# Side-chain changes in a minibinder against a Devosiaceae Hpt protein

The target is an Hpt domain-containing protein from Devosiaceae.

Target sequence: MARSLEALFPAAYEAAARRRPIDLVHLAKQTLGDWALECEVMRMFDEVARTYFGRLEASTNSQELLVNLHALKGAASGVGAWGIVDMCKLAEHEVRQGDINPERIDDIAMTVEETRVFIAELLEDEPI

Starting binder: SVEEEIDALIIDLLKFLRRAIRRVRRRRRRGGSESAERIIVYLIYFFLRWLLNVINDFADEERRRRR

Computed backbone of the complex, before any changes:
């Protein structure tokens, strides 16, 4: 019968995982394949993302923007939420140039929400 | 100041970690302490990595300012 694409084409499988809201291949490597641990890391990330995006949204100066972007980016990098990482990097660059793009916060909001929905759906079968 | 922001971040992370530990203990109360303990140790490791990444970003910002 067919074997998984991971076994035959590891680079393609890793590239596809990287496009998801959370790169589960990355997270599995970090947690040594322990699904219970992956779930708890994702639950913690959900709380972190909500908190620091809320603070980012309320930020009124460059220092606040960068602090909250650093915090959100760091947490996202740890769980493999590469879309959030990339958006935070772009936002940091814009803040350093003196002016964040007005739509940048909305872009981050959409990406964070997509990631939080992905986590919620993935964890649907796990008791609280 | 940067020091104040790092202190606030540490307090936040401890709150997140505390809630995560309580969840793990609740879910694993009947499943065996070894599994819960391993998960808790790794959550602490994940927290420390996150903190170091943020501190490195602050250090990078300081280097840019001194130029």
């Amino acid at each position: 019968m067919a074997r998984s694409l991971e076994a035959l084409f590891p680079a393609a499988y890793e590239a596809a995982a990287r496009r998801r809201p959370i790169d589960l291949v990355h997270l599995a490597k970090q947690t040594l394949g322990d699904w219970a641990l992956e779930c708890e890391v994702m639950r913690m990330f959900d709380e972190v993302a909500r908190t620091y995006f809320g603070r980012l949204e309320a930020s009124t100066n460059s220092q606040e923007l960068l602090v909250n972007l650093h915090a959100l980016k760091g947490a996202a990098s740890g769980v493999g939420a590469w879309g959030i990482v990339d958006m935070c990097k772009l936002a940091e660059h814009e803040v350093r140039q003196g002016d964040i793009n007005p739509e940048r916060i909305d872009d981050i909001a959409m990406t964070v929400e997509e990631t939080r929905v992905f986590i919620a759906e993935l964890l649907e079968d796990e008791p609280i | 100041s940067v020091e104040e922001e790092i202190d606030a971040l540490i307090i936040d992370l401890l709150k997140f970690l505390r809630r995560a530990i309580r969840r793990v203990r609740r879910r694993r109360r009947r499943g065996g302490s070894e599994s819960a303990e391993r998960i808790i140790v790794y959550l602490i490791y994940f927290f420390l990595r996150w903190l170091l990444n943020v501190i490195n970003d602050f250090a990078d910002e300081e280097r840019r300012r001194r130029r």

All structures and binding outcomes here are computed predictions, and none comes from an experiment.

## Candidate 1

Ile39→Val/Val54→Glu/Phe58→Leu is predicted to bind more weakly than the starting binder, which remains the template, the best design so far. Val39 meets target Leu37 instead of Glu40, and Leu58 loses target Val67. Glu54 trades packing against target His70 for a hydrogen bond to the Gly74 backbone, which may not repay the cost of putting a charge there.

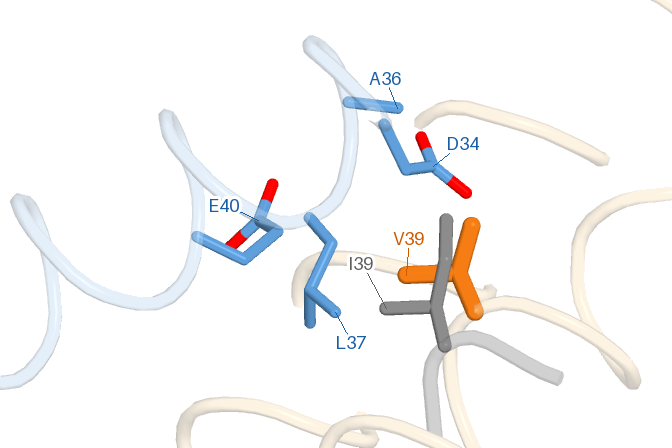
Ile39→Val near target Leu37 and Glu40, with the old side chain gray, the new one orange and target residues blue. The close-ups each come from a single predicted structure, whose polar contacts are dashed; a bond that most other predictions lack is treated as absent in the text.

## Candidate 2

Trp50→Phe/Leu52→Ile/Glu61→Asp reduces predicted binding. Lacking the indole NH, Phe50 cannot hydrogen-bond to the backbone of target Ala71, and it also loses target Val48 and Tyr52. Binder position 52 stays off the interface, while Asp61 keeps the salt bridge to target Arg96 and adds a hydrogen bond to His70. Lost packing is a plausible cause.

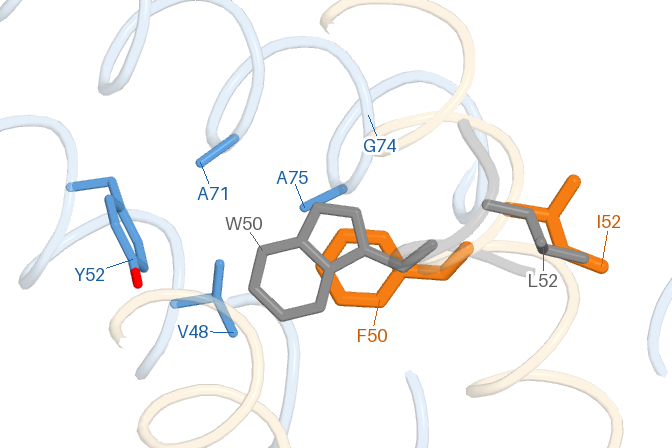
Trp50→Phe/Leu52→Ile, with target Val48, Tyr52 and Ala71.

## Candidate 3

Tyr42→Val/Phe47→Leu/Trp50→Phe comes out ahead in the prediction and becomes the template. Val42 keeps target Leu37 but releases Gln30 and Thr31, which binder Phe46 picks up along with target Leu27. Leu47 reaches target Met44, whereas Phe47 had no lasting partner.

This time Phe50 retains the tryptophan's packing partners, including target Val48 and Tyr52, and gives up only the hydrogen bond. The smaller side chains may let the hydrophobic face settle better as a group.

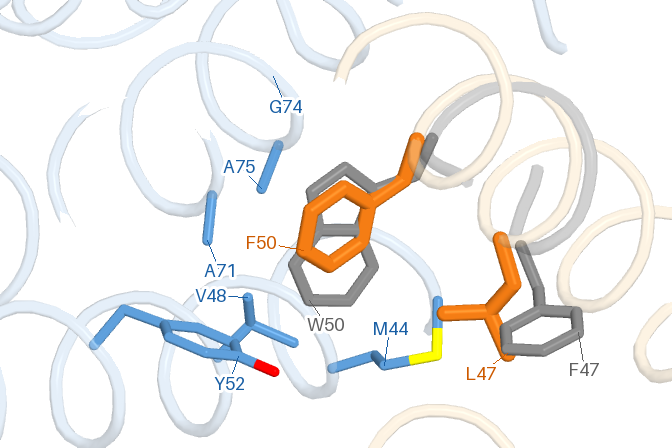
Trp50→Phe/Phe47→Leu near target Met44, Val48, Tyr52 and Ala71.

## Candidate 4

Phe16→Gln/Arg23→Glu/Glu61→Asp is expected to hurt badly, and the binder cannot be placed reliably. In the template, Phe16 covers target Glu47, Val48, Thr51 and Tyr52, Arg23 lies against target Arg43, and Glu61 engages target His70 and Arg96. Glutamine probably replaces the broad aromatic surface poorly, though no change is tested alone.

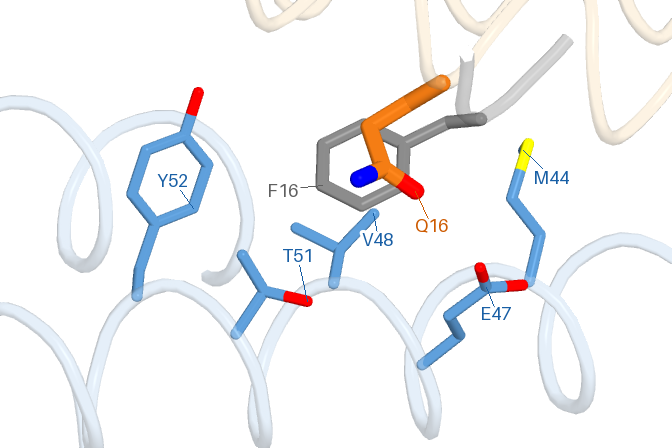
Phe16→Gln, with target Glu47, Val48, Thr51 and Tyr52.

## Candidate 5

Glu5→Asp/Tyr45→Leu/Phe46→Leu leaves predicted binding about unchanged, so the template stays. Asp5 and Leu45 lose hydrogen bonds to target Gln63 and Gln30, respectively. Leu46 merely grazes target Val41, where Phe46 covered a wide patch. The contacts do not explain why this costs so little.

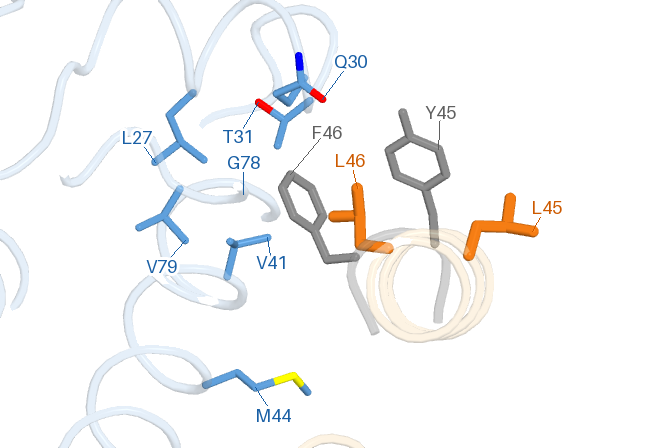
Phe46→Leu/Tyr45→Leu near target Leu27, Gln30, Thr31 and Val41.

## Candidate 6

With Glu34→Asp/Leu43→Glu/Asn53→His, predicted binding is sharply reduced and no dependable complex emerges. In the template, binder Glu34 has no stable partner, Leu43 rests against target Glu40, Val41 and Met44, and Asn53 hydrogen-bonds to the backbone of target Gly74. Glu43 would probably bury an acid beside another acid, and His53 may crowd the target helix.

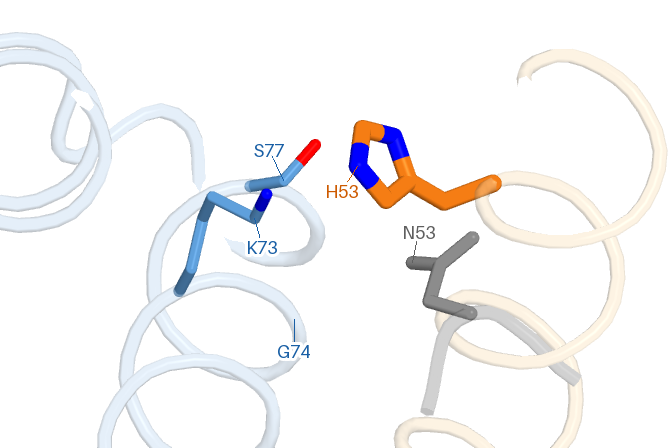
Asn53→His, with target Lys73, Gly74 and Ser77.

## Candidate 7

Arg38→Lys/Phe50→Val/Glu61→Asp is predicted to be harmless, but is not kept. Lys38 exchanges a salt bridge with target Asp34 for contact with Leu37, and Asp61 preserves the polar links to target His70 and Arg96. Val50 reaches only target Gly74 and Ala75. Binder Phe16 and Phe46 both gain contact with target Met44, perhaps compensating for the missing ring.

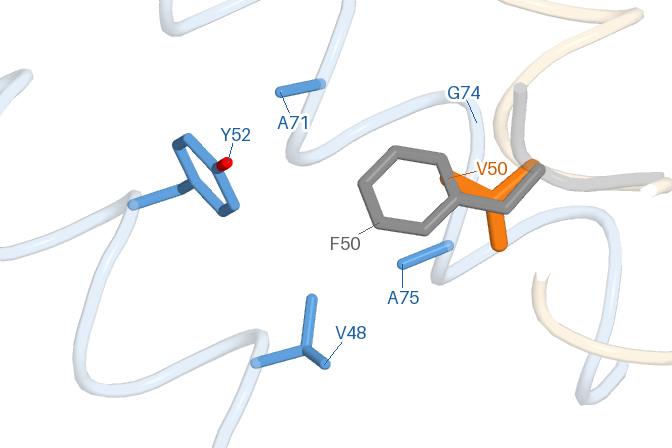
Phe50→Val near target Tyr52, Ala71, Gly74 and Ala75.

## Candidate 8

Leu9→Lys/Arg23→Ile/Arg27→Lys falls far behind in the prediction, leaving the binder's position uncertain. In the template, Leu9 brushes target Tyr52, both arginines lie against target Arg43, and Arg27 pairs with target Glu40. Removing both arginines may weaken the match to that acid, while Lys9 brings charge to a largely nonpolar spot.

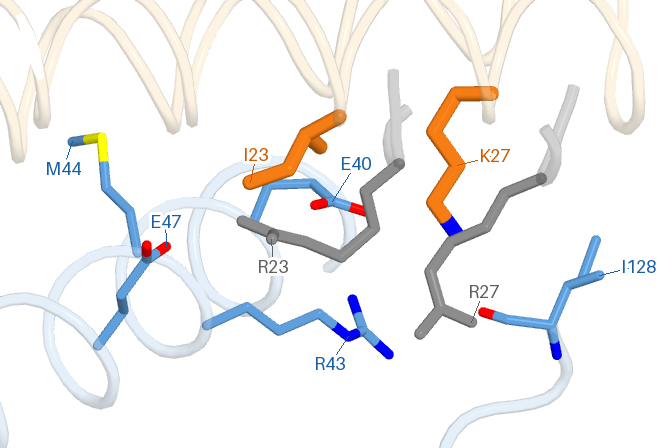
Arg23→Ile/Arg27→Lys overlaid on the template's pose, near target Glu40, Arg43 and Glu47.

## Candidate 9

Leu9→Phe/Glu34→Lys/Arg49→Leu comes out roughly level in the prediction, and the template stands. Phe9 settles against target Tyr52 and Ala71 as binder Phe50 leaves them for target Gly78 and Val79, so packing seems mostly redistributed. Leu49 swaps a hydrogen bond to target Gln30 for contact with Gly78. Binder Lys34 stays off the interface.

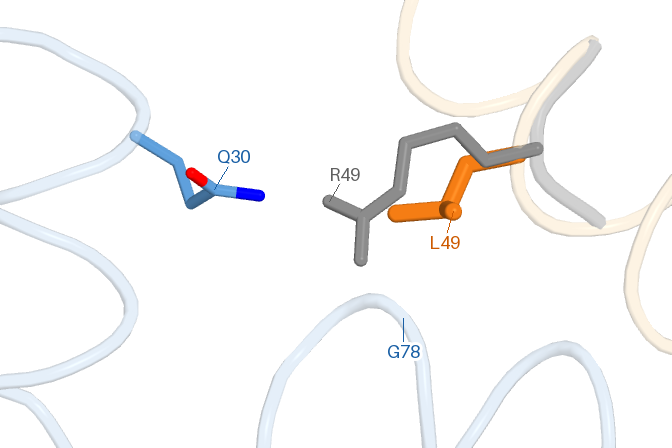
Arg49→Leu beside target Gln30 and Gly78.

## Candidate 10

Asp12→Val/Leu43→Phe/Glu61→Leu is predicted to be very harmful, and yields no trustworthy binding arrangement. Nonpolar side chains cannot reproduce the hydrogen bonds and salt bridges that tie Asp12 to target Tyr52 and Arg55, and Glu61 to target His70 and Arg96. Phe43 may also be too bulky beside target Val41 and Met44.

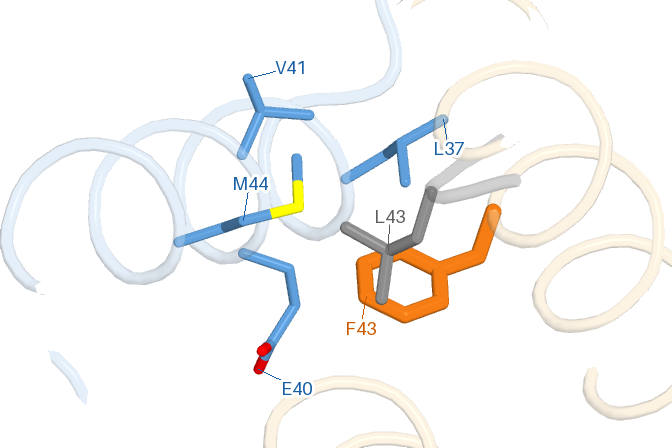
Leu43→Phe, with target Leu37, Glu40, Val41 and Met44.

## Candidate 11

Predicted binding is reduced by Asp12→Met/Arg27→Tyr/Val42→Leu. Met12 lies against target Val48, Thr51 and Tyr52, Tyr27 meets target Pro127 and Ile128, and Leu42 adds target Leu32. However, the old side chains' salt bridges to target Arg55 and Glu40 vanish. The binder shifts, and although its Glu5 picks up target Arg55, its Phe16 leaves the target's Val48 patch. The original charge pairs may help hold the helices in register.

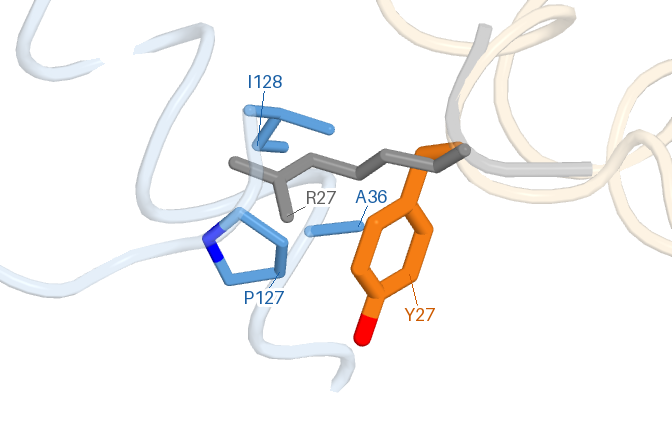
Arg27→Tyr near target Pro127 and Ile128, with the old binder overlaid on the new pose.

## Candidate 12

Arg30→Leu/Arg49→His/Phe50→Trp is expected neither to help nor to hurt, and is set aside. Trp50 restores the hydrogen bond to the backbone of target Ala71 but misses Val48. His49 loses the bond to target Gln30, and Leu30 loses a faint contact with target Ile128. Gains and losses may cancel.

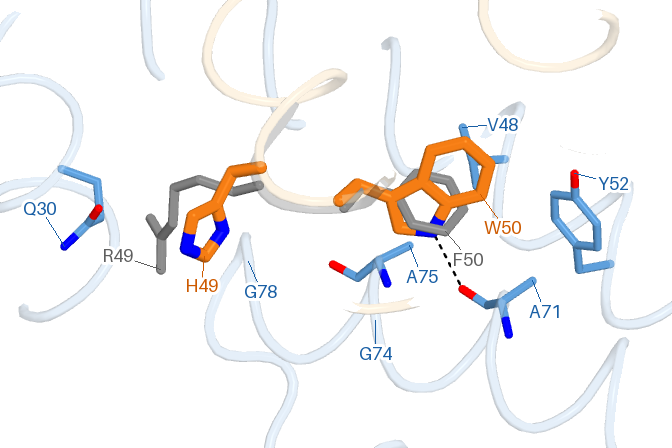
Phe50→Trp/Arg49→His near target Gln30, Tyr52 and Ala71.

## Candidate 13

Asp12→Asn/Leu43→Ile/Phe50→Trp comes out behind in the prediction. Asn12 still hydrogen-bonds to target Tyr52 but, being neutral, forms no salt bridge with Arg55. Ile43 loses target Val41, while Trp50 regains its bond to target Ala71. Since candidate 12 tolerates tryptophan, the other two changes are the likelier causes.

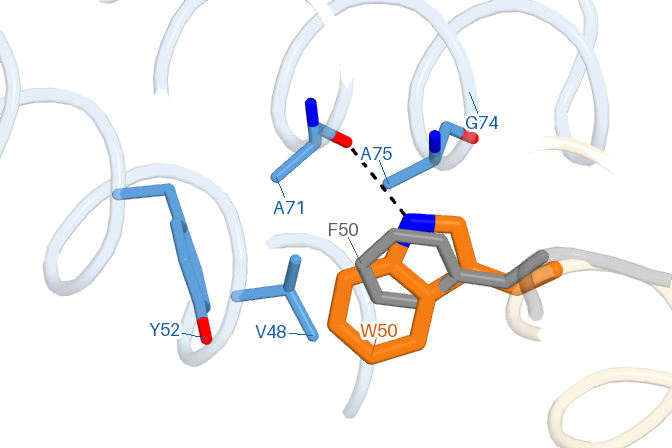
Phe50→Trp among target Val48, Tyr52, Ala71, Gly74 and Ala75.

## Candidate 14

Arg28→Tyr/Asn53→Ser/Phe58→Ile improves predicted binding, and all three changes enter the template. Where Arg28 had no regular partner, Tyr28 lies against target Glu40 and hydrogen-bonds to it. Ser53 gives up the backbone bond to target Gly74, and Ile58 keeps target Val67 but leaves His70. Nearby, binder Val54 gains target Ala71 and binder Glu61 gains target Leu66. The tyrosine, this repacking or both could account for the gain.

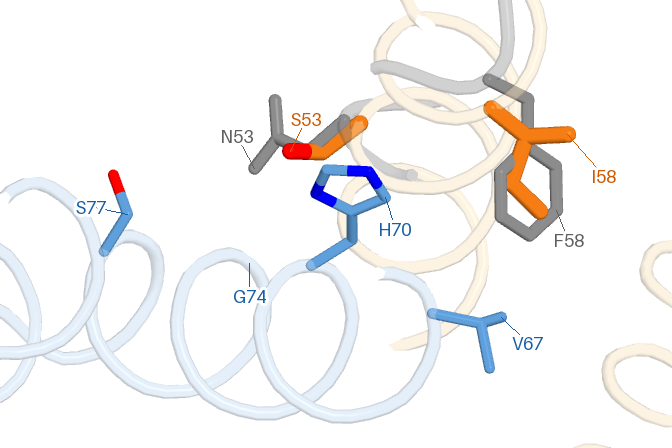
Phe58→Ile/Asn53→Ser near target Val67, His70 and Gly74.

## Candidate 15

Leu9→Val/Asn56→Gly/Glu62→Asp is predicted to bind about as well as the new template, which stays. Val9 skims target Tyr52 just as leucine does, and binder positions 56 and 62 have no lasting contacts before or after. Binder Ile58 loses target Val67 at no evident cost.

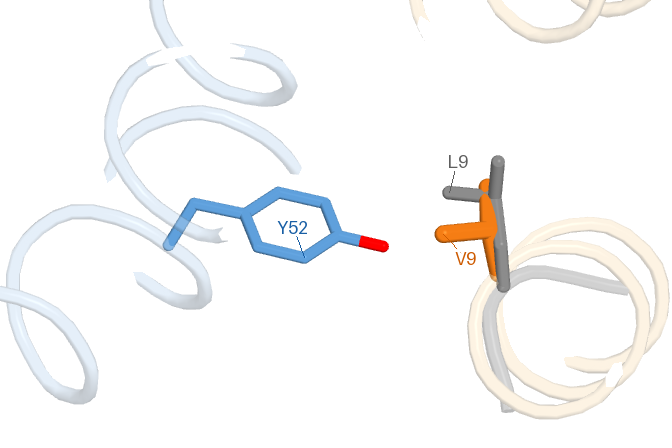
Leu9→Val beside target Tyr52.

## Candidate 16

Predicted binding is essentially unchanged by Glu5→Asp/Leu9→Val/Glu61→Asp, which is not adopted. The shorter acids seem long enough: Asp5 hydrogen-bonds to target Gln63, and Asp61 holds target His70 and Arg96, though it loses Leu66. Val9 remains at the edge of target Tyr52.

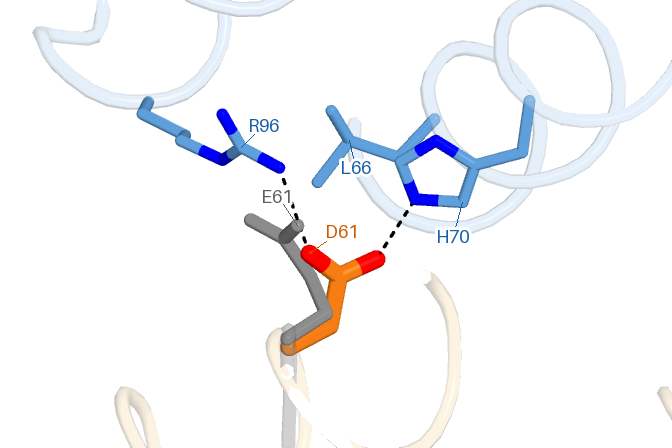
Glu61→Asp near target Leu66, His70 and Arg96.

## Candidate 17

Leu9→Val/Glu61→Asp/Arg66→Asn is predicted to be neutral, so the template is retained. Asp61 again keeps the hydrogen bond to target His70 and the salt bridge to Arg96, suggesting that charge matters more here than length. Val9 grazes target Tyr52, and binder position 66 stays clear of the target.

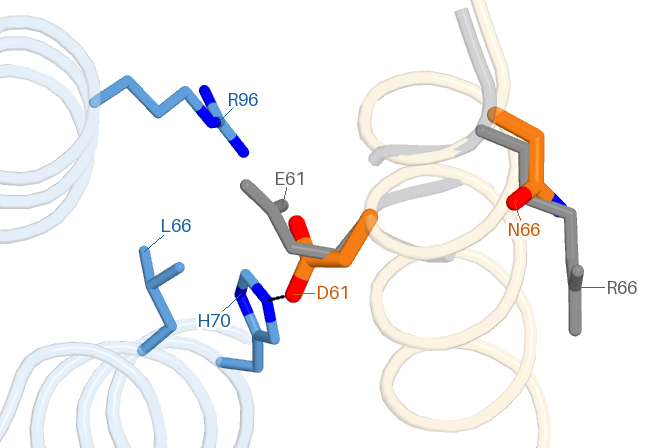
Glu61→Asp/Arg66→Asn, with target Leu66, His70 and Arg96.

## Candidate 18

Glu5→Asp/Leu9→Val/Glu62→Asp roughly ties with the template in the prediction and does not replace it. Asp5 preserves the contacts with target Gln63 and Val67, Val9 still brushes target Tyr52, and Asp62 has no stable partner. These conservative changes appear to disturb little.

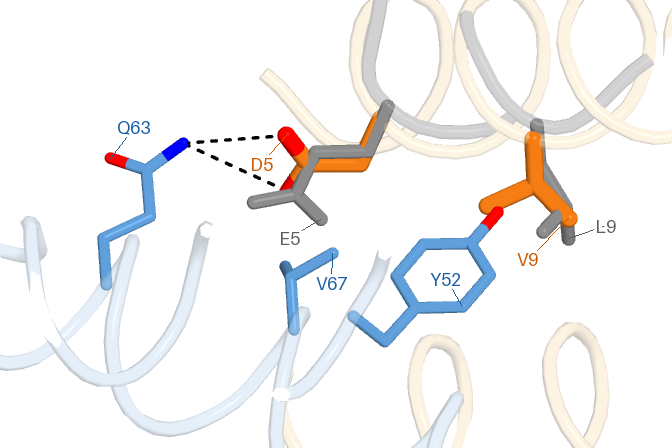
Glu5→Asp/Leu9→Val near target Tyr52, Gln63 and Val67.

## Candidate 19

Leu9→Val/Arg23→Glu/Tyr28→His makes little difference to predicted binding and is not carried forward. Glu23 loses the arginine's salt bridge to target Glu40 and its contact with Arg43. His28 keeps the hydrogen bond to target Glu40 without the packing, and Val9 behaves as before. Tolerance of Glu23 here points toward Phe16→Gln as the main problem in candidate 4, although the templates differ.

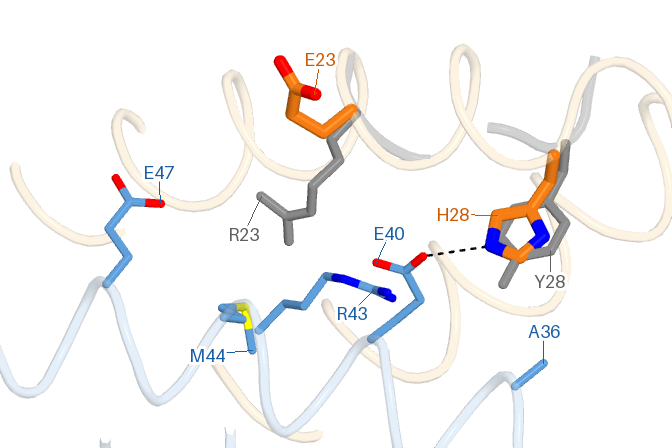
Tyr28→His/Arg23→Glu near target Glu40, Arg43 and Glu47.

## The resulting design

Candidate 14 is the best overall and is predicted to bind far more tightly than the starting binder, with a confidently modelled interface. It combines Tyr42→Val/Phe47→Leu/Trp50→Phe with Arg28→Tyr/Asn53→Ser/Phe58→Ile.

Final binder: SVEEEIDALIIDLLKFLRRAIRRVRRRYRRGGSESAERIIVVLIYFLLRFLLSVINDIADEERRRRR

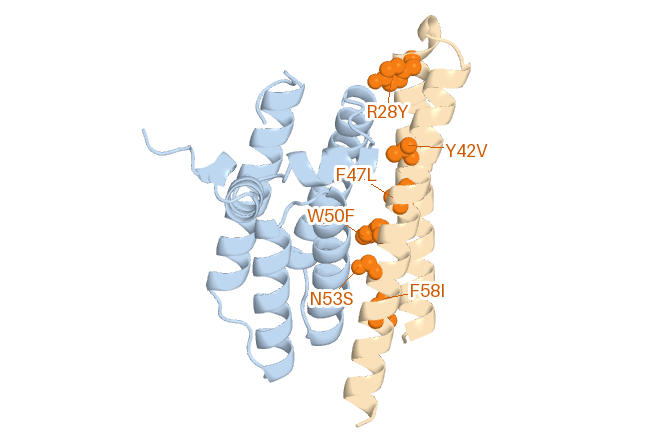
The final complex, with the target pale blue, the binder pale orange and side chains that differ from the start as orange spheres.

## What this target wants from a binder

Because changes come in groups, individual roles are inferred. The predictions favor a hydrophobic center on the binder: an aromatic ring at 16 against target Val48 and Tyr52, leucines at 43 and 47 against target Met44, and compact Val42 against target Leu37. Binder position 50 takes phenylalanine, tryptophan or valine over target Gly74 and Ala75, depending on its neighbors.

Around that center, they favor binder Asp12 facing target Tyr52 and Arg55, either acid at 61 facing target His70 and Arg96, and Arg27 plus a hydrogen-bonding ring at 28 facing target Glu40. Binder position 5 accepts either acid, and position 9 accepts nonpolar side chains of several sizes.

The predictions disfavor designs that put charge at binder positions 9, 43 or 54, replace Leu43, remove the ring at 16, or strip the charge from 12, 27 or 61.